Biochemist: Which surface does this minibinder cover on the GYD domain-containing protein from a Candidatus Bathyarchaeota archaeon?

The target sequence is: MHFILLFKFRGKPPRDLAERVEELSRRPPPGFKPYGFYWTLGSLDAVWHVEAESVPEALLAALRFREIADVEVLPALPLGEVSRLLEKPD

The 64-residue starting binder is: QSLETILAMLKLAKDTLREIEQFLREDEAKGEGERELSPSDREFWIEQAGKVEVSIAMLEAAAQ

The two are predicted to dock like this:
Amino acid sequence: MHFILLFKFRGKPPRDLAERVEELSRRPPPGFKPYGFYWTLGSLDAVWHVEAESVPEALLAALRFREIADVEVLPALPLGEVSRLLEKPD
Amino acid sequence: QSLETILAMLKLAKDTLREIEQFLREDEAKGEGERELSPSDREFWIEQAGKVEVSIAMLEAAAQ
């Protein structure tokens, strides 16, 4: 499953967000696949596209960042996967 | 958005909510020393589930 992690800093800029992202990317849990990480402007401070085996795995991963940022986890559907998702049983 | 996209997003949202709720139930049923989630972690999971519920309501309205 694909997820977009949204980060908003809780006051002072965390020096170690990039370090934590890089560490997780070097030694990912099984089925966890990091993609693009972007520093952003506007209402958010960073965005990270990842794959995880399940929703719980994505939320457990997000908890690792909660002490340095507010995190929202968005389940995401790639544009080309709409029909494939509809074929899956409930 | 097309109806096909709305229905796909609705299925994703419902599956997501089901997975969150099941994990919370299973973790709460564990013994105190076996739980994966602290009370604060559990609040984060509940907050995420609430956002998914809002998405479901909006997608259901859009699918009419």
């Amino acid at each position: 499953m694909h997820f977009i992690l949204l980060f908003k800093f809780r006051g002072k800029p965390p020096r170690d967000l990039a370090e934590r992202v890089e560490e997780l990317s070097r030694r990912p849990p099984p089925g966890f696949k990091p993609y693009g990480f972007y520093w952003t402007l506007g209402s958010l401070d960073a965005v990270w596209h990842v794959e995880a085996e399940s929703v719980p795995e994505a939320l457990l991963a997000a908890l690792r960042f909660r002490e340095i940022a507010d995190v929202e986890v968005l389940p995401a559907l790639p544009l080309g996967e709409v029909s494939r998702l509809l074929e899956k049983p409930d | 958005q097309s109806l096909e996209t709305i229905l796909a997003m609705l299925k994703l949202a419902k599956d997501t909510l089901r997975e969150i709720e099941q994990f919370l139930r299973e973790d709460e049923a564990k013994g105190e020393g076996e739980r994966e989630l602290s009370p604060s972690d559990r609040e984060f999971w509940i907050e995420q589930a609430g956002k998914v519920e809002v998405s479901i309501a909006m997608l259901e309205a859009a699918a009419q």

Structural biologist: Two binder helices cover a largely hydrophobic patch, formed by the target helix bearing V55, L59 and L63 and the strand from V71 to P75. The first binder helix also reaches the target's C-terminal helix and tail, from V82 to D90. All structures and binding changes here come from computational predictions of each variant, not from measurements.

Biochemist: With the starting binder as the baseline, what does I20V/F23Y/L37A do?

Structural biologist: Computed binding goes down sharply. On the first helix, the shorter V20 only grazes target V55 and L59, while Y23 still meets target P56. In the loop, A37 gives up a faint contact with target L60 and L63. Thinner hydrophobic coverage may be responsible, but no mutation is isolated.

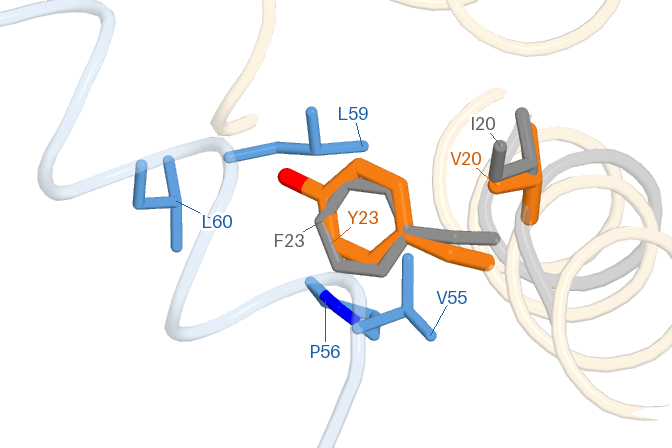
I20V/F23Y beside target V55, P56 and L59, with old side chains gray, new ones orange and target residues blue. In every panel, a dashed line is a polar contact in that particular model; the description keeps to bonds found in a majority of the models.

Biochemist: What about F44Q/W45F, on the second helix?

Structural biologist: It underperforms in silico. Binder F44 lies against target L59, A62, L63, R66 and V71, whereas Q44 retains only L63. F45 keeps the tryptophan's partners, so the missing ring at 44 is the likelier cause.

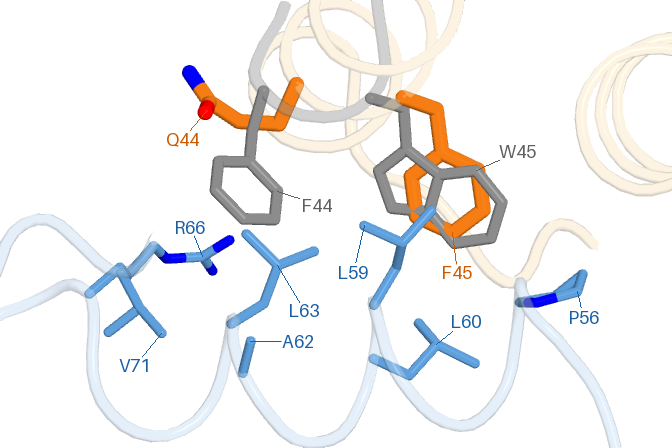
F44Q/W45F with target P56, L59, L63 and V71.

Biochemist: And E19Q/F44Y?

Structural biologist: That pair is predicted to bind better and becomes the baseline. Y44 keeps a ring against target L59, L63 and V71 and adds a hydrogen bond to the V71 backbone. Q19 sheds a charge while preserving the bond to the target's V55 backbone. Either could contribute.

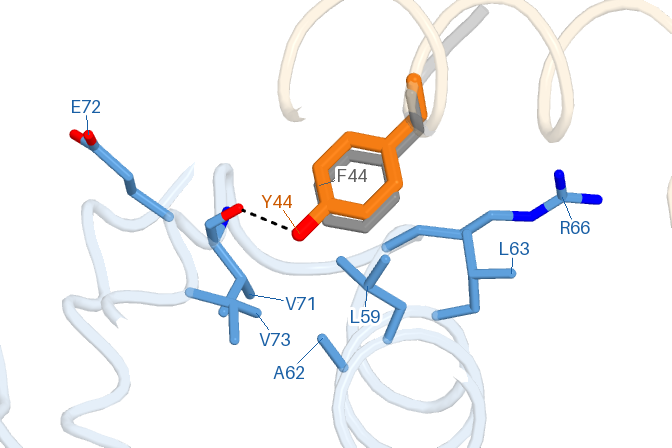
F44Y among target L59, L63 and V71.

Biochemist: How does A8N/M9K fare on the first helix?

Structural biologist: It is computed to be unfavorable. N8 loses alanine's contacts with target V82 and L86, and K9 only brushes target L77, where methionine rests. Binder K11 also loses its salt bridge to target D90. Polar side chains seem poorly suited to this greasy patch.

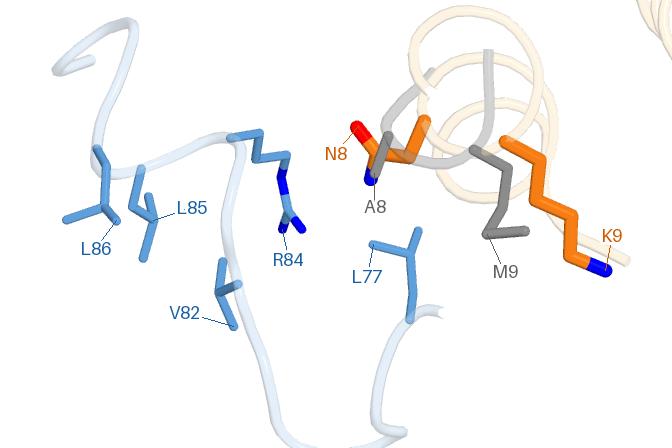
A8N/M9K near target L77, V82 and L86.

Biochemist: What happens with L37F/Y44I/Q48N?

Structural biologist: It underperforms in silico by a wide margin. F37 gains contact with target L60 and L63, but I44 has no stable partner and the shorter N48 hardly reaches target L59. The loop's gain apparently cannot replace the tyrosine's packing and backbone bond.

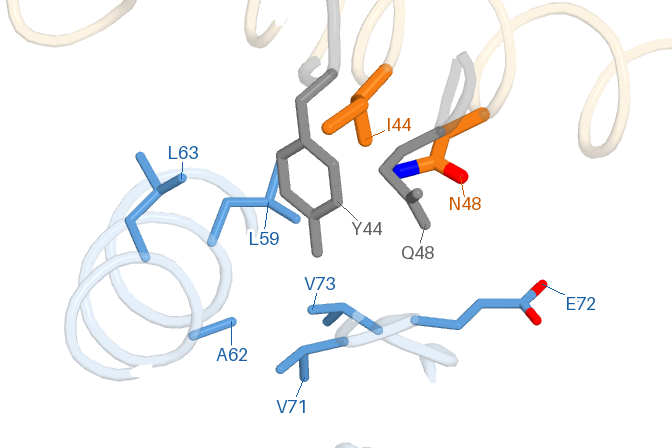
Y44I/Q48N opposite target L59, L63 and V71.

Biochemist: And the round with I20A/W45F/Q48F?

Structural biologist: Computed binding goes up, and all three mutations carry forward. Where Q48 leans on target L59, F48 spans V55, L59, V73 and P75, bridging the target's helix and strand. F45 still covers target P56, L59 and L60, while A20 largely withdraws. The small alanine may make room for the new ring, though that is an inference.

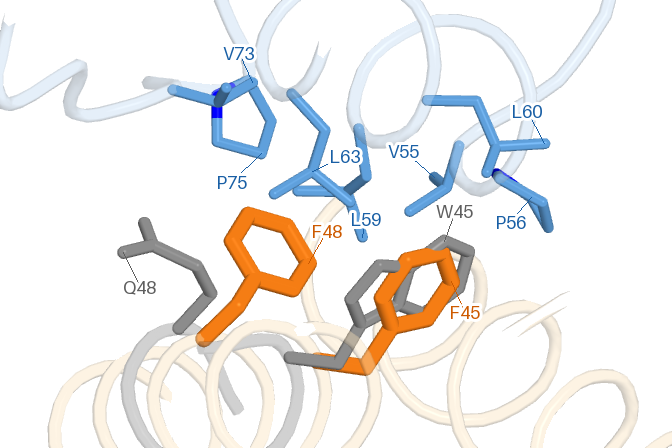
W45F/Q48F with target V55, P56, L59, V73 and P75.

Biochemist: What does M9F/K51R give?

Structural biologist: It is predicted to bind worse. F9 meets target L77 as methionine does, and R51 keeps the salt bridge to target E72 while adding packing there. The contacts do not explain the decline.

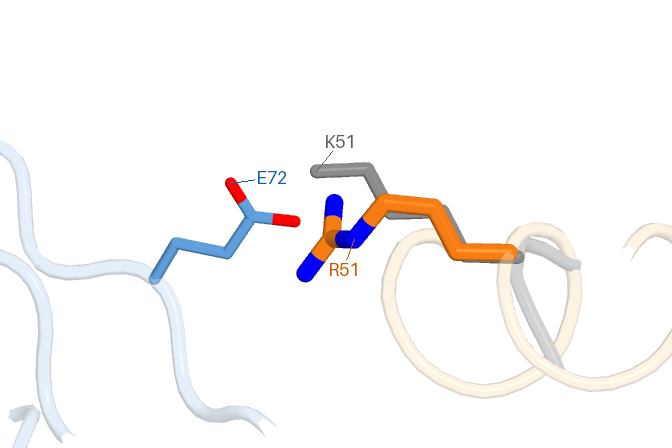
K51R beside target E72.

Biochemist: Suppose F45W/F48Q restores those starting residues?

Structural biologist: The reversal underperforms in silico. W45 adds target L63, but Q48 trades the ring's broad nonpolar coverage for contact with target L59 and a bond to the V73 backbone. This suggests that filling the site matters more than the hydrogen bond.

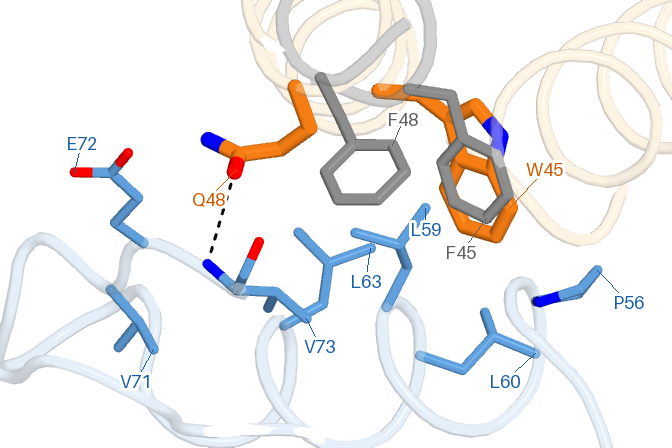
F45W/F48Q near target L59, L63 and V73.

Biochemist: How about E4Q/L12Y?

Structural biologist: Computed binding drops. Q4 still touches target L86. Y12 keeps leucine's partners, target P75 and A76, adds M1, L77 and L85, and bonds to the backbone of H2 and A76. These richer contacts leave the drop unexplained.

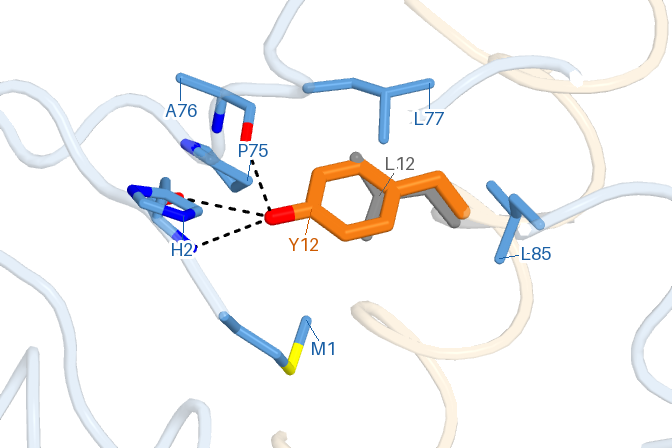
L12Y among target M1, H2, P75, A76 and L77.

Biochemist: What comes of A8V/K11L/L37I?

Structural biologist: The combination is computed to be unfavorable. Binder K11 bonds to the backbone of target L85 and K88 and pairs with D90; leucine can do neither and loses contact. V8 shifts from target V82 toward L77 and L85, and I37 stays peripheral. Releasing the target's tail is a plausible cost.

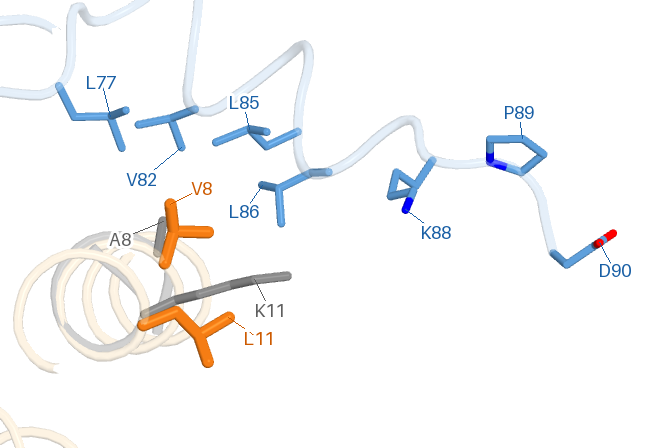
A8V/K11L with target V82, L85, K88 and D90.

Biochemist: And I6T/E47R?

Structural biologist: This variant outperforms the baseline in silico and replaces it. Neither position, one on each helix, holds a steady contact with the target before or after. Binder F45 picks up target L63, so the effect may be indirect, but the contacts offer no clear cause.

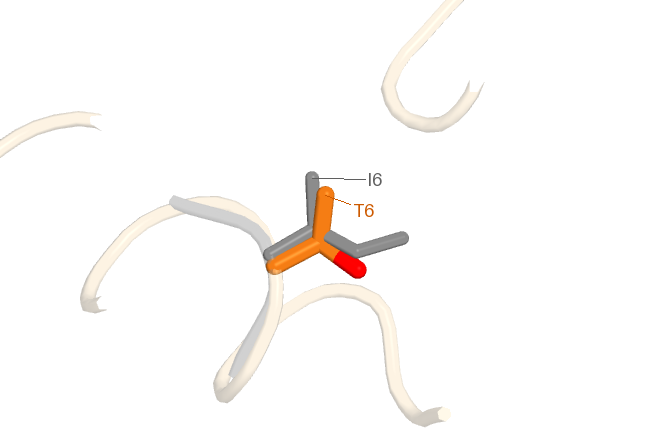
I6T, with no target residue near enough to draw.

Biochemist: What does Q19E/F48Q do from there?

Structural biologist: It is predicted to bind far worse. E19 maintains the bond to the target's V55 backbone, but Q48 gives up packing against target V55, V73 and P75. That again points to the ring at 48, although the restored charge at 19 may add to the loss.

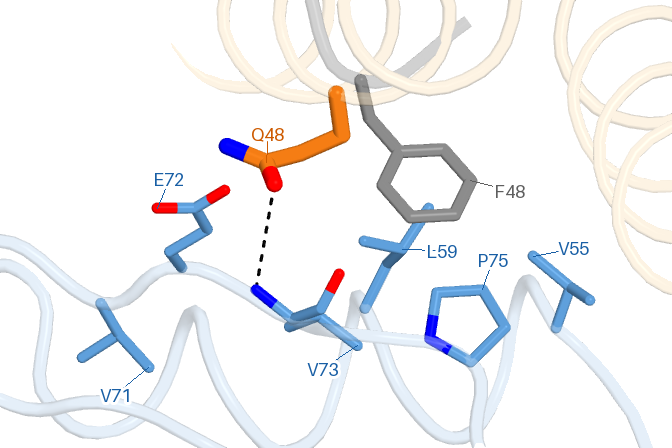
F48Q facing target V55, L59, V73 and P75.

Biochemist: How does K11L/D15A compare?

Structural biologist: Computed binding goes down. L11 finds target L86 but forfeits lysine's backbone bonds and its salt bridge to target D90. Binder D15 has only a glancing contact with target M1 to lose, making the lysine the stronger suspect.

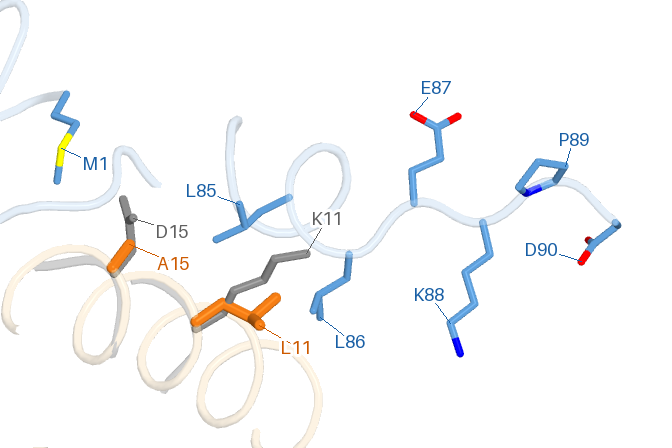
K11L/D15A near target M1, L86, K88 and D90.

Biochemist: What about D15V/Q19H?

Structural biologist: That is computed to be strongly unfavorable. H19 remains against target V55 but loses the backbone hydrogen bond, and V15 makes no lasting contact. Histidine may lack glutamine's geometry for bonding at the start of that target helix, though the two mutations cannot be separated.

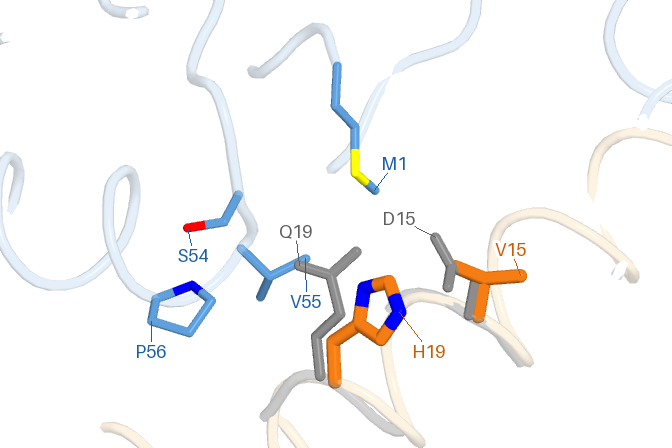
D15V/Q19H beside target M1, S54, V55 and P56.

Biochemist: And L12M/F45Y?

Structural biologist: It underperforms badly in silico. M12 keeps target P75 and A76 and adds L77. Y45 bonds to the target's P56 backbone but loses L60. A hydroxyl may be costly in this nonpolar spot, yet the contacts hardly account for so large a fall.

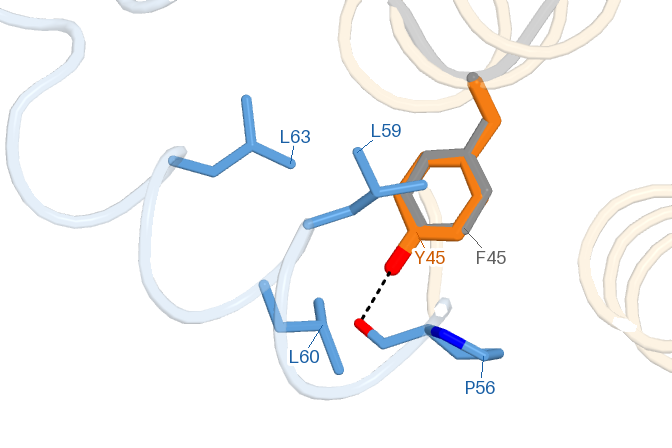
F45Y against target P56, L59, L60 and L63.

Biochemist: What is the result for K11Y/F48Y?

Structural biologist: Computed binding falls steeply. Y11 touches target L85 without lysine's polar links. Y48 bonds to the target's V73 backbone but loses V55, and the salt bridge from binder K51 to target E72 disappears. Both sites may contribute.

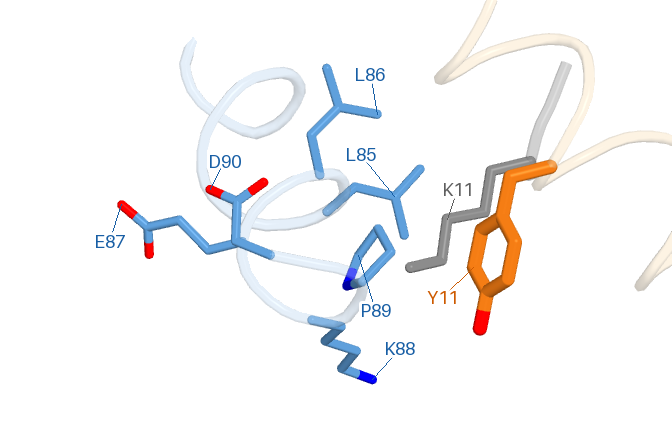
K11Y alongside target L85, K88 and D90.

Biochemist: How does E4F/D15I/F23V turn out?

Structural biologist: It is predicted to bind much worse. F4 keeps target L86 but loses V82, I15 merely skims target M1 and L85, and V23 stays on target P56. Binder F45 also loses target L63. These modest shifts do not single out a cause.

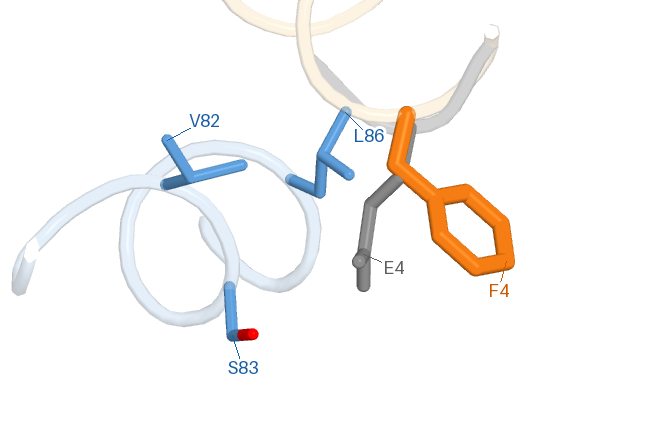
E4F near target V82, S83 and L86.

Biochemist: And K11L/F48Y?

Structural biologist: The pair is computed to be highly unfavorable. L11 lets go of the target's tail, Y48 again exchanges target V55 for a V73 backbone bond, and binder K51 loses target E72. The fall exceeds those in the other K11L rounds, hinting that the hydroxyl at 48 carries its own cost.

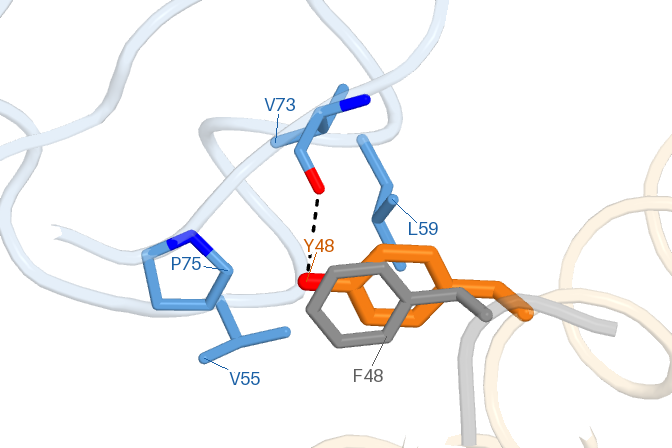
F48Y with target V55, L59, V73 and P75.

Biochemist: What happens with L12E/Q19E/D41E?

Structural biologist: It underperforms severely in silico. The binder cannot be placed reliably, so its new contacts are unknown. In the baseline, L12 sits against target P75 and A76, Q19 bonds to target V55, and D41 pairs with target R66. Burying a charge at 12 is one possible problem.

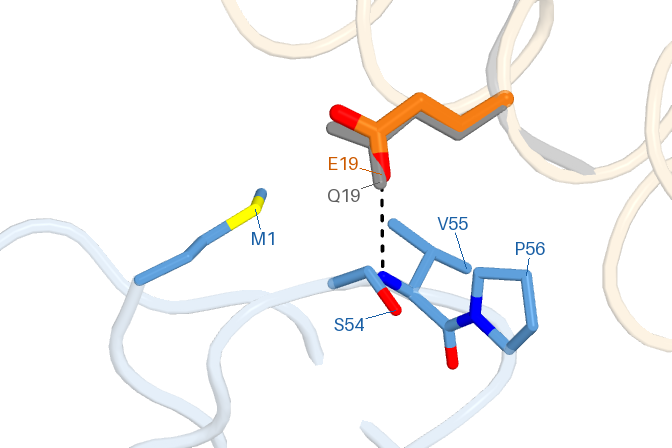
Q19E with target M1, S54, V55 and P56.

Biochemist: Which design comes out best overall?

Structural biologist: The one carrying I6T/E19Q/I20A/F44Y/W45F/E47R/Q48F. It is predicted to bind far better than the start, with a confidently modelled interface.

Its sequence is: QSLETTLAMLKLAKDTLRQAEQFLREDEAKGEGERELSPSDREYFIRFAGKVEVSIAMLEAAAQ

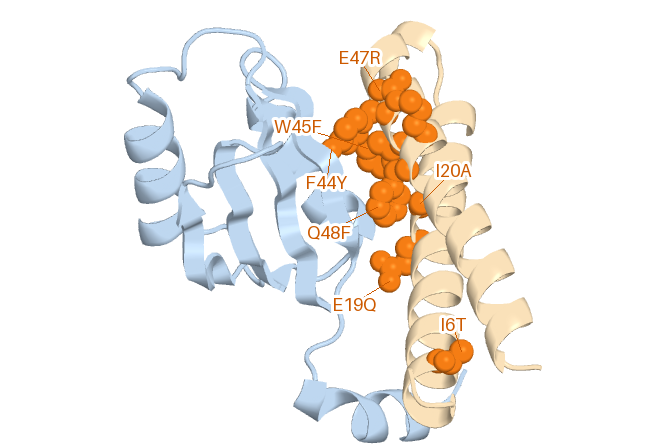
The final complex, with the target pale blue, the binder pale orange and side chains that differ from the start as orange spheres.

Biochemist: So what does this target want from a binder?

Structural biologist: The predictions favor an aromatic core on the binder's second helix: Y44 bonding to the target's V71 backbone, F45 over target P56, L59, L60 and L63, and F48 bridging helix and strand. Binder D41 and K51 flank it with salt bridges to target R66 and E72.

On the first helix, they favor nonpolar A8, M9 and L12 against the target surface from P75 to L86, lysine at 11 to hold the target's tail, and glutamine at 19 to meet the target's V55 backbone. A small residue at 20 is compatible with F48.

They disfavor designs that remove the rings at 44 or 48, add hydroxyls at 45 or 48, replace K11, or put polar residues at 8, 9 or 12, although each lesson rests on combined mutations. Extra contacts or hydrogen bonds alone do not ensure better computed binding.